Designing a minibinder for methylated-DNA--protein-cysteine methyltransferase

The target is a bacterial methylated-DNA--protein-cysteine methyltransferase, with this sequence: MKNIFFYQTDLGEIGIAANGNAVTNLYLKKENIPRDTVVQETELIKEAARQLQDYLAGKLRDFNLPLAPAGTEFMRRVWESLRAIPYGQTRSYQEVAQSVGNKKASRAVGLANNRNPIPIFIPCHRVIGANGKLVGYGGGLEIKAYLLDLEKPS

The starting binder has this sequence: QLKELALEAYFFNIEDPKTGKEYNVEATVSFDFKKKEFFLDIVDENKKILKKGVPVDPEKAKKLSESGDFFNPEPYLPSDEEVEKEVRKVLGVN

Co-folded model of the target and the binder:
């Protein structure tokens, strides 16, 4: 059973979902939220929101939360690799692919990055094109640019 | 500036069968809104630019442009095989 609660942030209204043990989702858009999730602010969700607000305020750089993103084993390996990217740093898609031992998955890293169910806590915004450009579609580029700018030293 | 939109990144590990040399490259597919074309920027593992602005799959680019589905472009993106073919040409590998 998943619980969800909503918070007003500088990124707009954000939903945080968790099971009894871990954060499972962060929703940047309300229309993506499953209907079978119970609205209840658990202690884990409250702590996740506190860390999120501190991060957005520039007061926190490293999250300390249990995360359980649902996906394929390959996707989970990619997401774990993303968690290792330090605050204020970036990696290319090929750097992530090499770190997870992927010899042939041509779009698979980009697809895993786009399907990250817990953005921000899993820092998919820290992956950019090797050409220096932000990659993505569907309006997510604005949030990605915002988070990268937040993480810049000056 | 929406002159172009970088839509997807492709990663390839390619071995030249003649030399045994391995290439790890990232190709980023972008859409050029003026030309209504896809193009690739191809970069090696050291982030060195191998080639920029490589045209790819003009038929799918036309379909994307006509559909206007820039929020859901996945059905119109070049296949892995089509991008790899262009990368191999740039590398000079069969």
């Amino acid at each position: 059973m998943k619980n969800i609660f909503f918070y007003q942030t500088d990124l707009g209204e954000i939903g945080i979902a968790a099971n009894g043990n871990a954060v499972t989702n962060l929703y940047l858009k309300k229309e993506n939220i499953p209907r079978d999730t119970v609205v209840q602010e658990t202690e884990l969700i409250k702590e996740a929101a506190r860390q999120l607000q501190d991060y957005l305020a520039g007061k926190l750089r490293d999250f300390n939360l249990p995360l359980a993103p649902a996906g394929t084993e390959f996707m989970r390996r990619v997401w774990e690799s993303l968690r290792a990217i330090p605050y204020g740093q970036t990696r290319s898609y090929q750097e992530v692919a090499q770190s997870v031992g992927n010899k042939k998955a041509s779009r698979a890293v980009g697809l895993a990055n786009n399907r990250n169910p817990i953005p921000i806590f899993i820092p998919c915004h820290r992956v950019i094109g090797a050409n220096g450009k932000l990659v993505g579609y569907g309006g997510g580029l604005e949030i990605k640019a915002y988070l990268l700018d937040l993480e810049k030293p000056s | 500036q929406l002159k172009e939109l970088a839509l997807e990144a492709y990663f390839f590990n390619i071995e030249d069968p003649k030399t045994g040399k391995e290439y790890n490259v990232e190709a980023t597919v972008s859409f050029d809104f003026k030309k209504k074309e896809f193009f690739l920027d191809i970069v090696d593992e050291n982030k060195k630019i191998l080639k920029k602005g490589v045209p790819v799959d003009p038929e799918k680019a036309k379909k994307l442009s006509e559909s206007g589905d820039f929020f859901n472009p996945e059905p119109y993106l070049p296949s892995d095989e089509e991008v790899e073919k262009e990368v191999r040409k740039v590398l000079g590998v069969n």

All structures and outcomes here are computed by a structural model and have not been verified by measurement.

1. After L5I, how well does the starting binder bind? Probably far less well than before. Leu5, in the binder's first strand, only grazes the target's Gly136 and Leu141, yet with isoleucine the model cannot settle on a bound arrangement. Branching closer to the backbone may disturb how the strand sits, but such light contacts do not explain so large a loss.

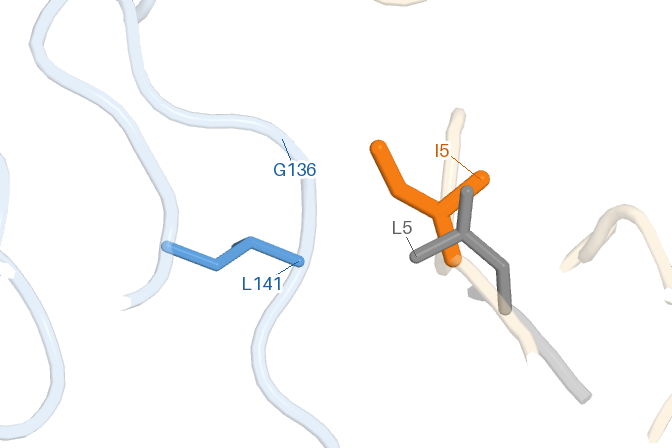
The L5I substitution near the target's Gly136 and Leu141, with the old side chain in gray, the new one in orange and target residues in blue. Dashes in these pictures mark polar contacts in a single prediction; the discussion ignores those that don't recur across predictions.

2. Suppose the budget covers only mutants that improve binding. Does E26V qualify? It doesn't; predicted binding falls sharply. Glu26, in the binder's second strand, lies against the target's Tyr93, Gln94 and Ala130 and hydrogen-bonds to their backbone. Valine is short and has no polar group to make those bonds, which probably explains why the mutant has no reliable placement.

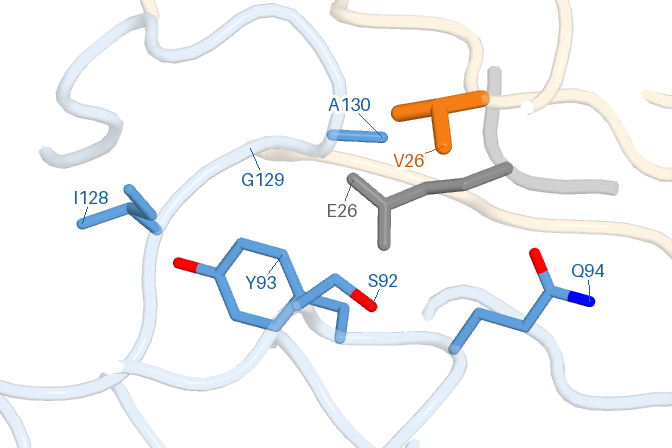
E26V, shown with the target's Tyr93, Gln94 and Ala130.

3. How does E26K alter the interaction between binder and target? The predicted interaction is greatly diminished, and the docking becomes uncertain. Lysine has the length to reach the backbone that the binder's Glu26 holds, but it reverses the charge. A carboxylate accepts hydrogen bonds from backbone NH groups, whereas lysine's charged tip can only donate them, so reach alone seems insufficient.

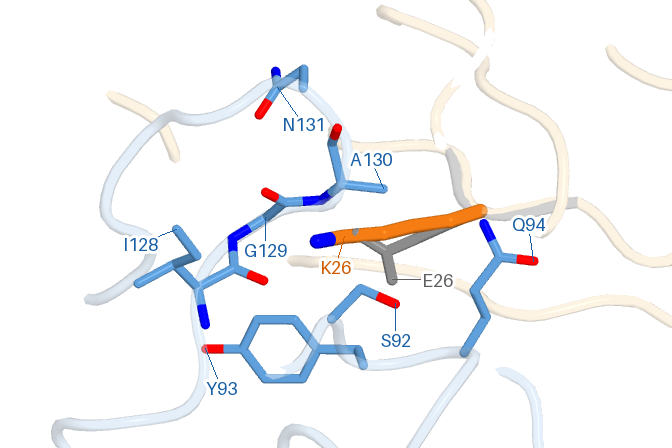
E26K laid onto the earlier design's pose, beside the target's Tyr93, Gln94 and Ala130.

4. Suppose E8R were present. Would the design become a poorer binder? Yes, a much poorer one, the model predicts. Glu8, in the binder's first strand, rests against the target's Arg107, and with arginine in its place no dependable complex emerges. A likely reason is that the substitution sets one bulky, positively charged side chain against another.

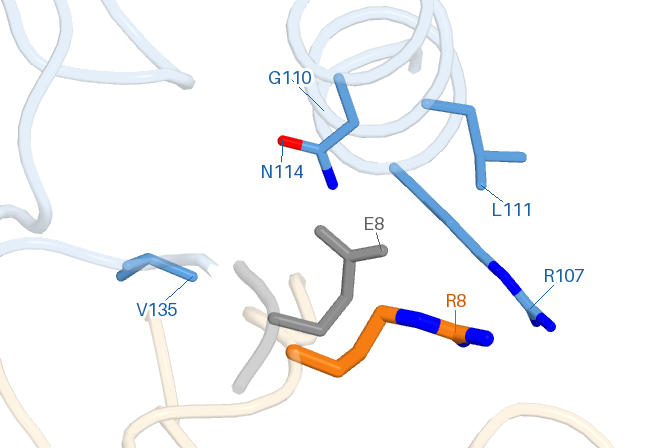
E8R, shown with the target's Arg107, Gly110 and Leu111.

5. With L7H in place, how well does the binder bind? Probably much less well than the running best, which is still the starting design. The binder's Leu7 only brushes the target's Val135, Gly136 and Tyr137, and the histidine mutant cannot be placed with confidence. A polar ring may suit the first strand's surroundings less than leucine does, though the faint contacts leave the cause open.

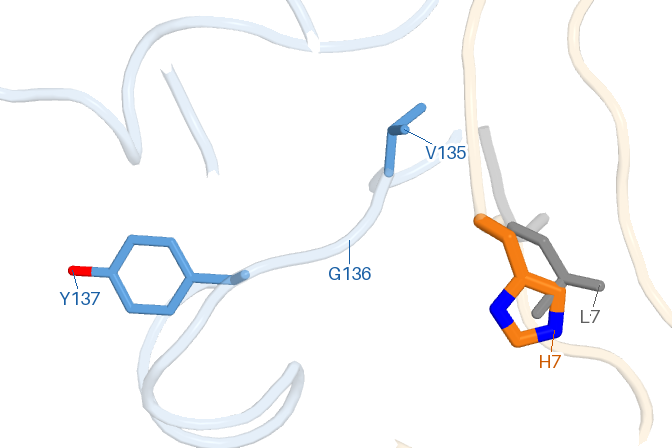
L7H, shown with the target's Val135, Gly136 and Tyr137.

6. Does A6L earn a place on a budget reserved for improvements? It doesn't; computed binding drops steeply. The binder's Ala6 sits against the target's Val135, and its backbone hydrogen-bonds to that of Gly136. With leucine, the bound position is no longer well defined. Two backbones this close probably leave little room, so a larger side chain could pry them apart.

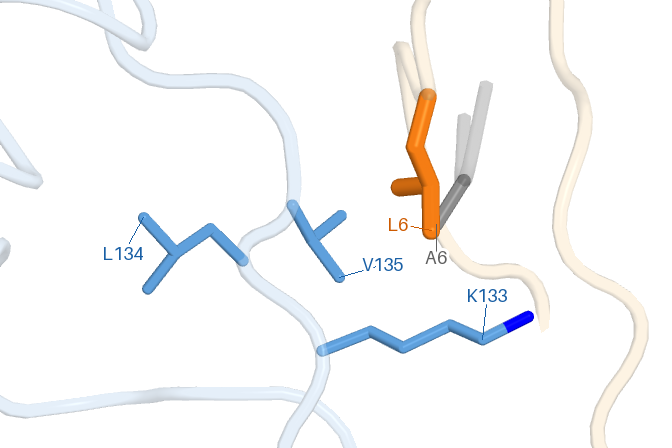
A6L, shown with the target's Lys133, Leu134 and Val135.

7. What does P73A do to the interaction? It is expected to diminish it severely. Pro73, in a binder loop, leans on the target's Tyr137, while the alanine mutant yields no trustworthy complex. Proline offers a ring that fits well against aromatic side chains, and it also stiffens the backbone. Alanine gives up both properties, and either loss could be responsible.

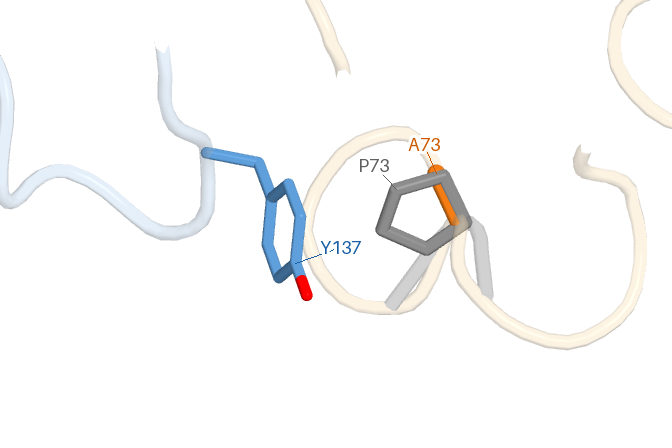
P73A laid onto the earlier design's pose, next to the target's Tyr137.

8. Would E26D make this a poorer binder? Yes, a plainly poorer one in the prediction, though the drop is smaller than with valine or lysine. Aspartate keeps the carboxylate of the binder's Glu26 on a side chain one carbon shorter, and the model is again unsure where the binder sits. The charge may help somewhat, but it probably falls short of the target backbone at Tyr93, Gln94 and Ala130.

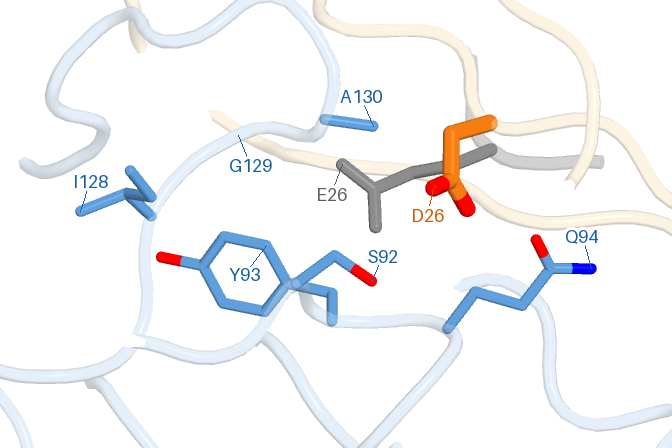
E26D, shown with the target's Tyr93, Gln94 and Ala130.

9. After E26L, how well does the binder bind? Probably far worse than before. Leucine is close to glutamate in size and could in principle cover some of the same surface on the target's Tyr93 and Ala130, yet no convincing complex forms. Filling the space is apparently not enough when the target's backbone is left without a hydrogen-bond partner.

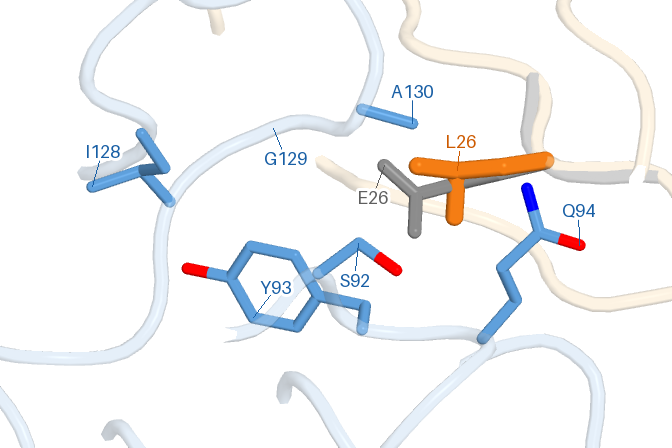
E26L laid onto the earlier design's pose, among the target's Tyr93, Gln94 and Ala130.

10. If only gains in binding are worth paying for, does E26N qualify? It doesn't; modelled binding goes down a long way, and the binder's position is left in doubt. Asparagine can form hydrogen bonds, but it has neither the reach nor the charge of the binder's Glu26. It fares worse than the similarly sized aspartate, which suggests that negative charge matters at this site.

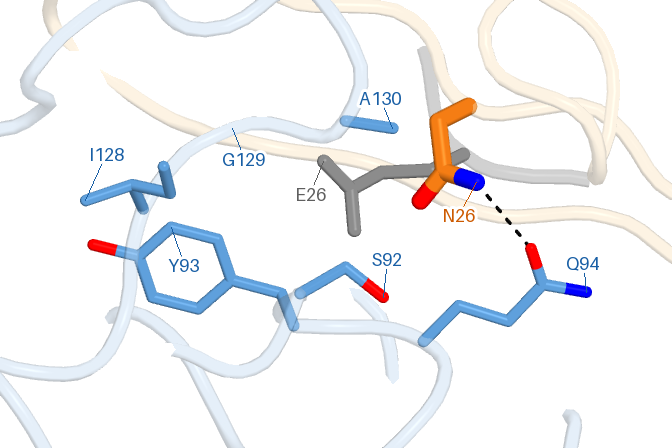
E26N, shown with the target's Tyr93, Gln94 and Ala130.

11. How does N13Q change the interaction with the target? The predicted interaction is enhanced. Asn13, in the binder's first strand, makes only glancing contact with the target's Lys103, and the same is true of Gln13. The substitution keeps the amide and lengthens the side chain by one carbon, but the contacts do not account for the gain. This mutant becomes the running best, and N13Q is carried forward.

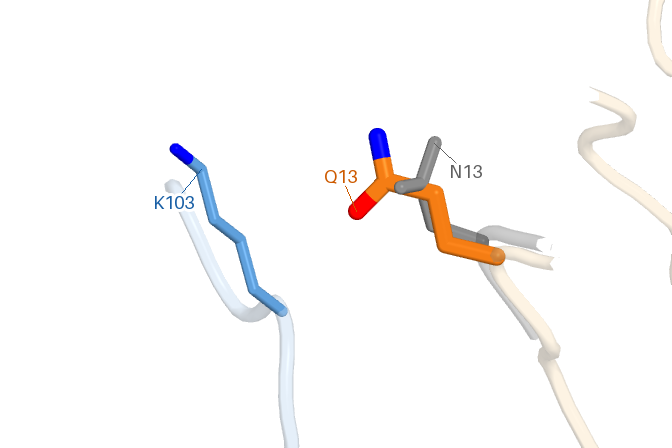
N13Q, shown with the target's Lys103.

12. Suppose T28I were added. Would the running best become a poorer binder? No, a better one, according to the model. Thr28, in the binder's second strand, just skims the target's Gly129, Asn131 and Val135, whereas Ile28 nestles against Gly129 and Asn131. Isoleucine keeps the branched shape that suits a strand while adding a little nonpolar bulk, which probably closes a gap against this target loop. The running best is now N13Q+T28I.

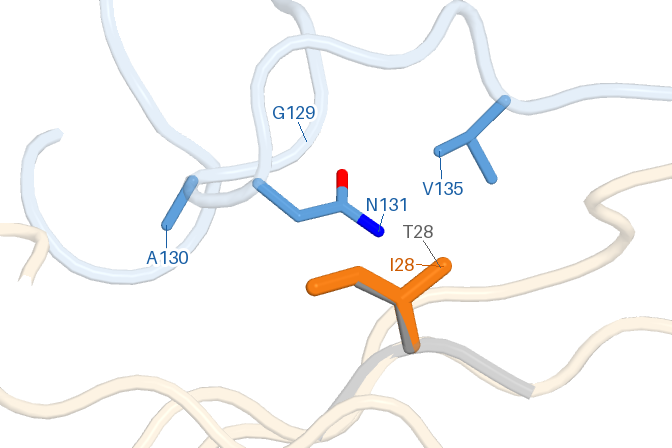
T28I, shown with the target's Gly129, Asn131 and Val135.

13. After I28F, how well does the running best bind? Probably far less well than before. The binder's Ile28 fits against the target's Gly129 and Asn131, but with phenylalanine the model finds no secure fit at all. Taken together, threonine, isoleucine and phenylalanine suggest a space of limited size, which isoleucine fills and a rigid aromatic ring overfills. Ile28 stays.

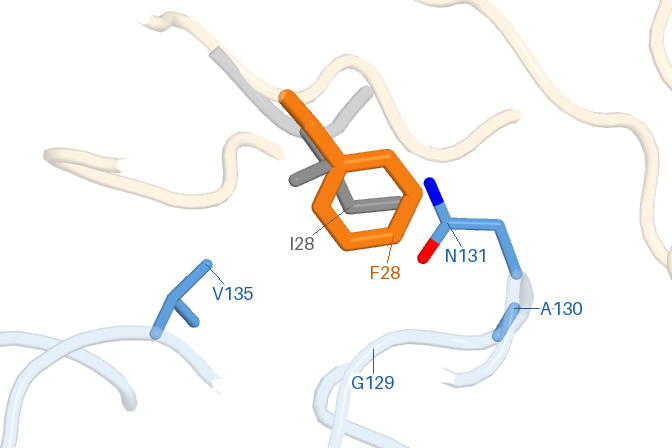
I28F, shown with the target's Gly129, Ala130 and Asn131.

14. On a budget for improvements only, does F71N qualify? It doesn't; predicted binding is about flat. In the running best, the binder's loop residue Phe71 lies against the target's Gly138 and Gly139 and makes a backbone hydrogen bond with Gly138. Asn71 keeps only the packing against Gly138. Elsewhere, the binder's Asp80 gains contact with the target's Ser106, while its Phe11 loses contact with Gln98. These shifts may offset one another, and the ring at 71 appears dispensable. The substitution is not kept.

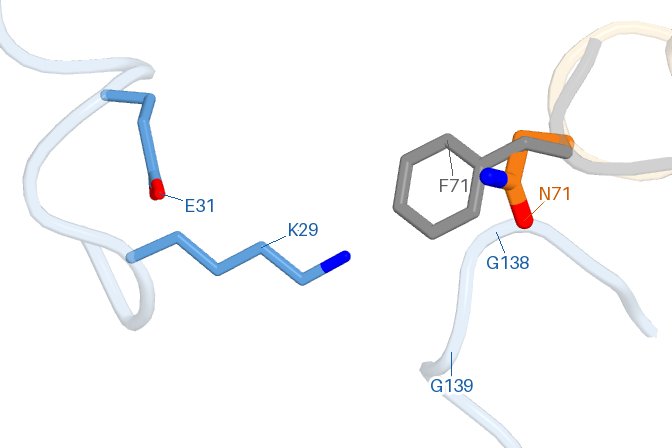
F71N, shown with the target's Gly138 and Gly139.

15. How does E26Q alter the interaction? In the model, it is greatly diminished. The binder's Gln26 still touches the target's Tyr93 and Ala130 and hydrogen-bonds to the Ala130 backbone, but it loses glutamate's bonds to Tyr93 and Gln94 and its packing against Gln94. The binder's Asp44 also loses its backbone bond to Gln94, and Phe11 leaves Gln98, although Asp80 gains contact with Ser106. Glutamine has nearly the same shape as glutamate, so the inference is that this site needs the charged carboxylate, with both oxygens able to accept hydrogen bonds.

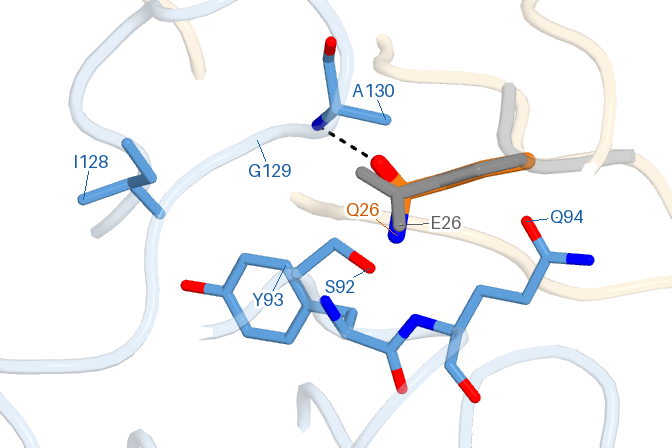
E26Q, shown with the target's Tyr93, Gln94 and Ala130.

16. Suppose E8M were present. Would the running best become a poorer binder? No, it is predicted to become a better one. Here the binder's Glu8 lies against the target's Arg107 and Gly110. Met8 keeps both contacts and extends to Leu111 and Tyr137, and the binder's Glu74 now also touches and hydrogen-bonds to Tyr137. A flexible, uncharged side chain seems to suit this partly hydrophobic patch. The gain also suggests that arginine's trouble came from its own charge or bulk, since glutamate's charge proves expendable. E8M joins the running best.

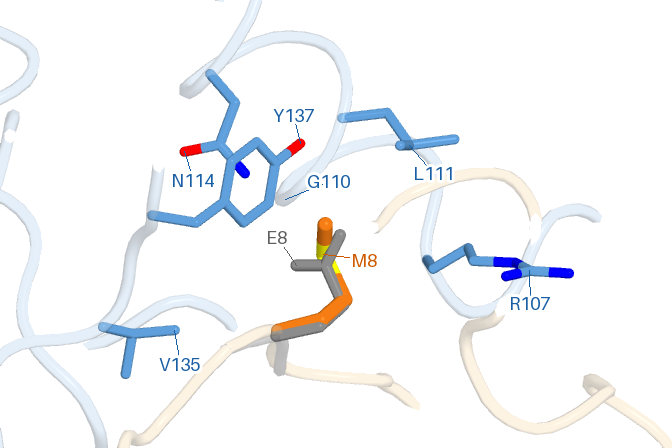
E8M, shown with the target's Arg107, Gly110, Leu111 and Tyr137.

17. After E26Y, how well does the running best bind? Probably far worse than before. The binder's Glu26 still holds the target backbone at Tyr93, Gln94 and Ala130, and with tyrosine the model loses any clear bound arrangement. A neutral hydroxyl on a large ring is presumably a poor stand-in for a carboxylate, and the ring may also crowd the site. Glu26 stays.

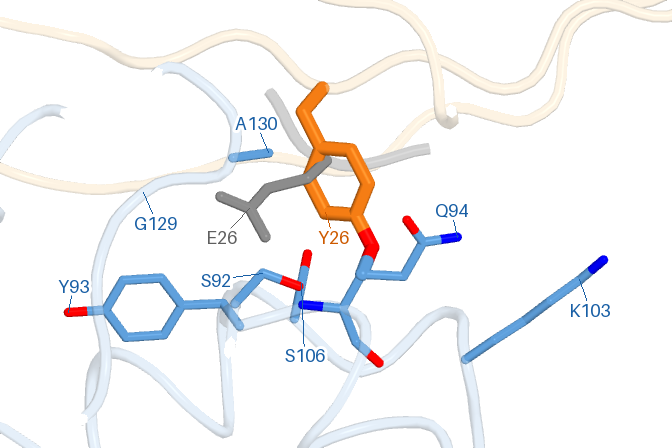
E26Y, shown with the target's Tyr93, Gln94 and Ala130.

The best design overall is E8M+N13Q+T28I. It has a confidently modelled interface and is predicted to bind far better than the starting design. Its sequence is: QLKELALMAYFFQIEDPKTGKEYNVEAIVSFDFKKKEFFLDIVDENKKILKKGVPVDPEKAKKLSESGDFFNPEPYLPSDEEVEKEVRKVLGVN

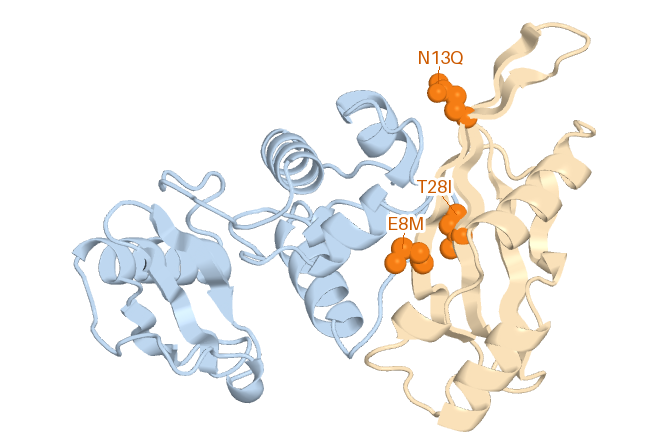
The whole final complex, with the target in pale blue, the binder in pale orange and the side chains that differ from the start as orange spheres.

What does this target want from a binder? The predictions favor glutamate at binder position 26, hydrogen-bonded to the target backbone at Tyr93, Gln94 and Ala130. Both length and negative charge appear necessary, since every replacement tried does worse, with aspartate costing least.

Along the binder's first strand, they favor a small residue at 6, where the backbone pairs with the target's Gly136, and a flexible nonpolar one such as methionine at 8, against Arg107, Gly110, Leu111 and Tyr137. Leucine at 5 and 7 and glutamine at 13 are preferred for reasons the contacts do not reveal. Elsewhere, the predictions favor a medium-sized hydrophobic residue such as isoleucine at 28, against Gly129 and Asn131, and proline at 73, against Tyr137. Position 71 accepts phenylalanine or asparagine about equally.

The final model also has the binder's Phe11 against the target's Gln94, Ala97 and Gln98, with a backbone bond to Ser106, and its Asp41 and Val43 against Asn131. Salt bridges join the binder's Glu4, Lys47, Glu74 and Asp80 to the target's Lys133, Glu95, Arg115 and Arg107, respectively. None of these binder positions is varied here, so their individual worth is untested.

The predictions argue against shortening, neutralizing or reversing the charge of Glu26, adding bulk at 6, placing an aromatic ring at 28 or putting arginine at 8. They also discourage trading away Pro73, or assuming that a residue with light contacts, such as Leu5 or Leu7, is free to change.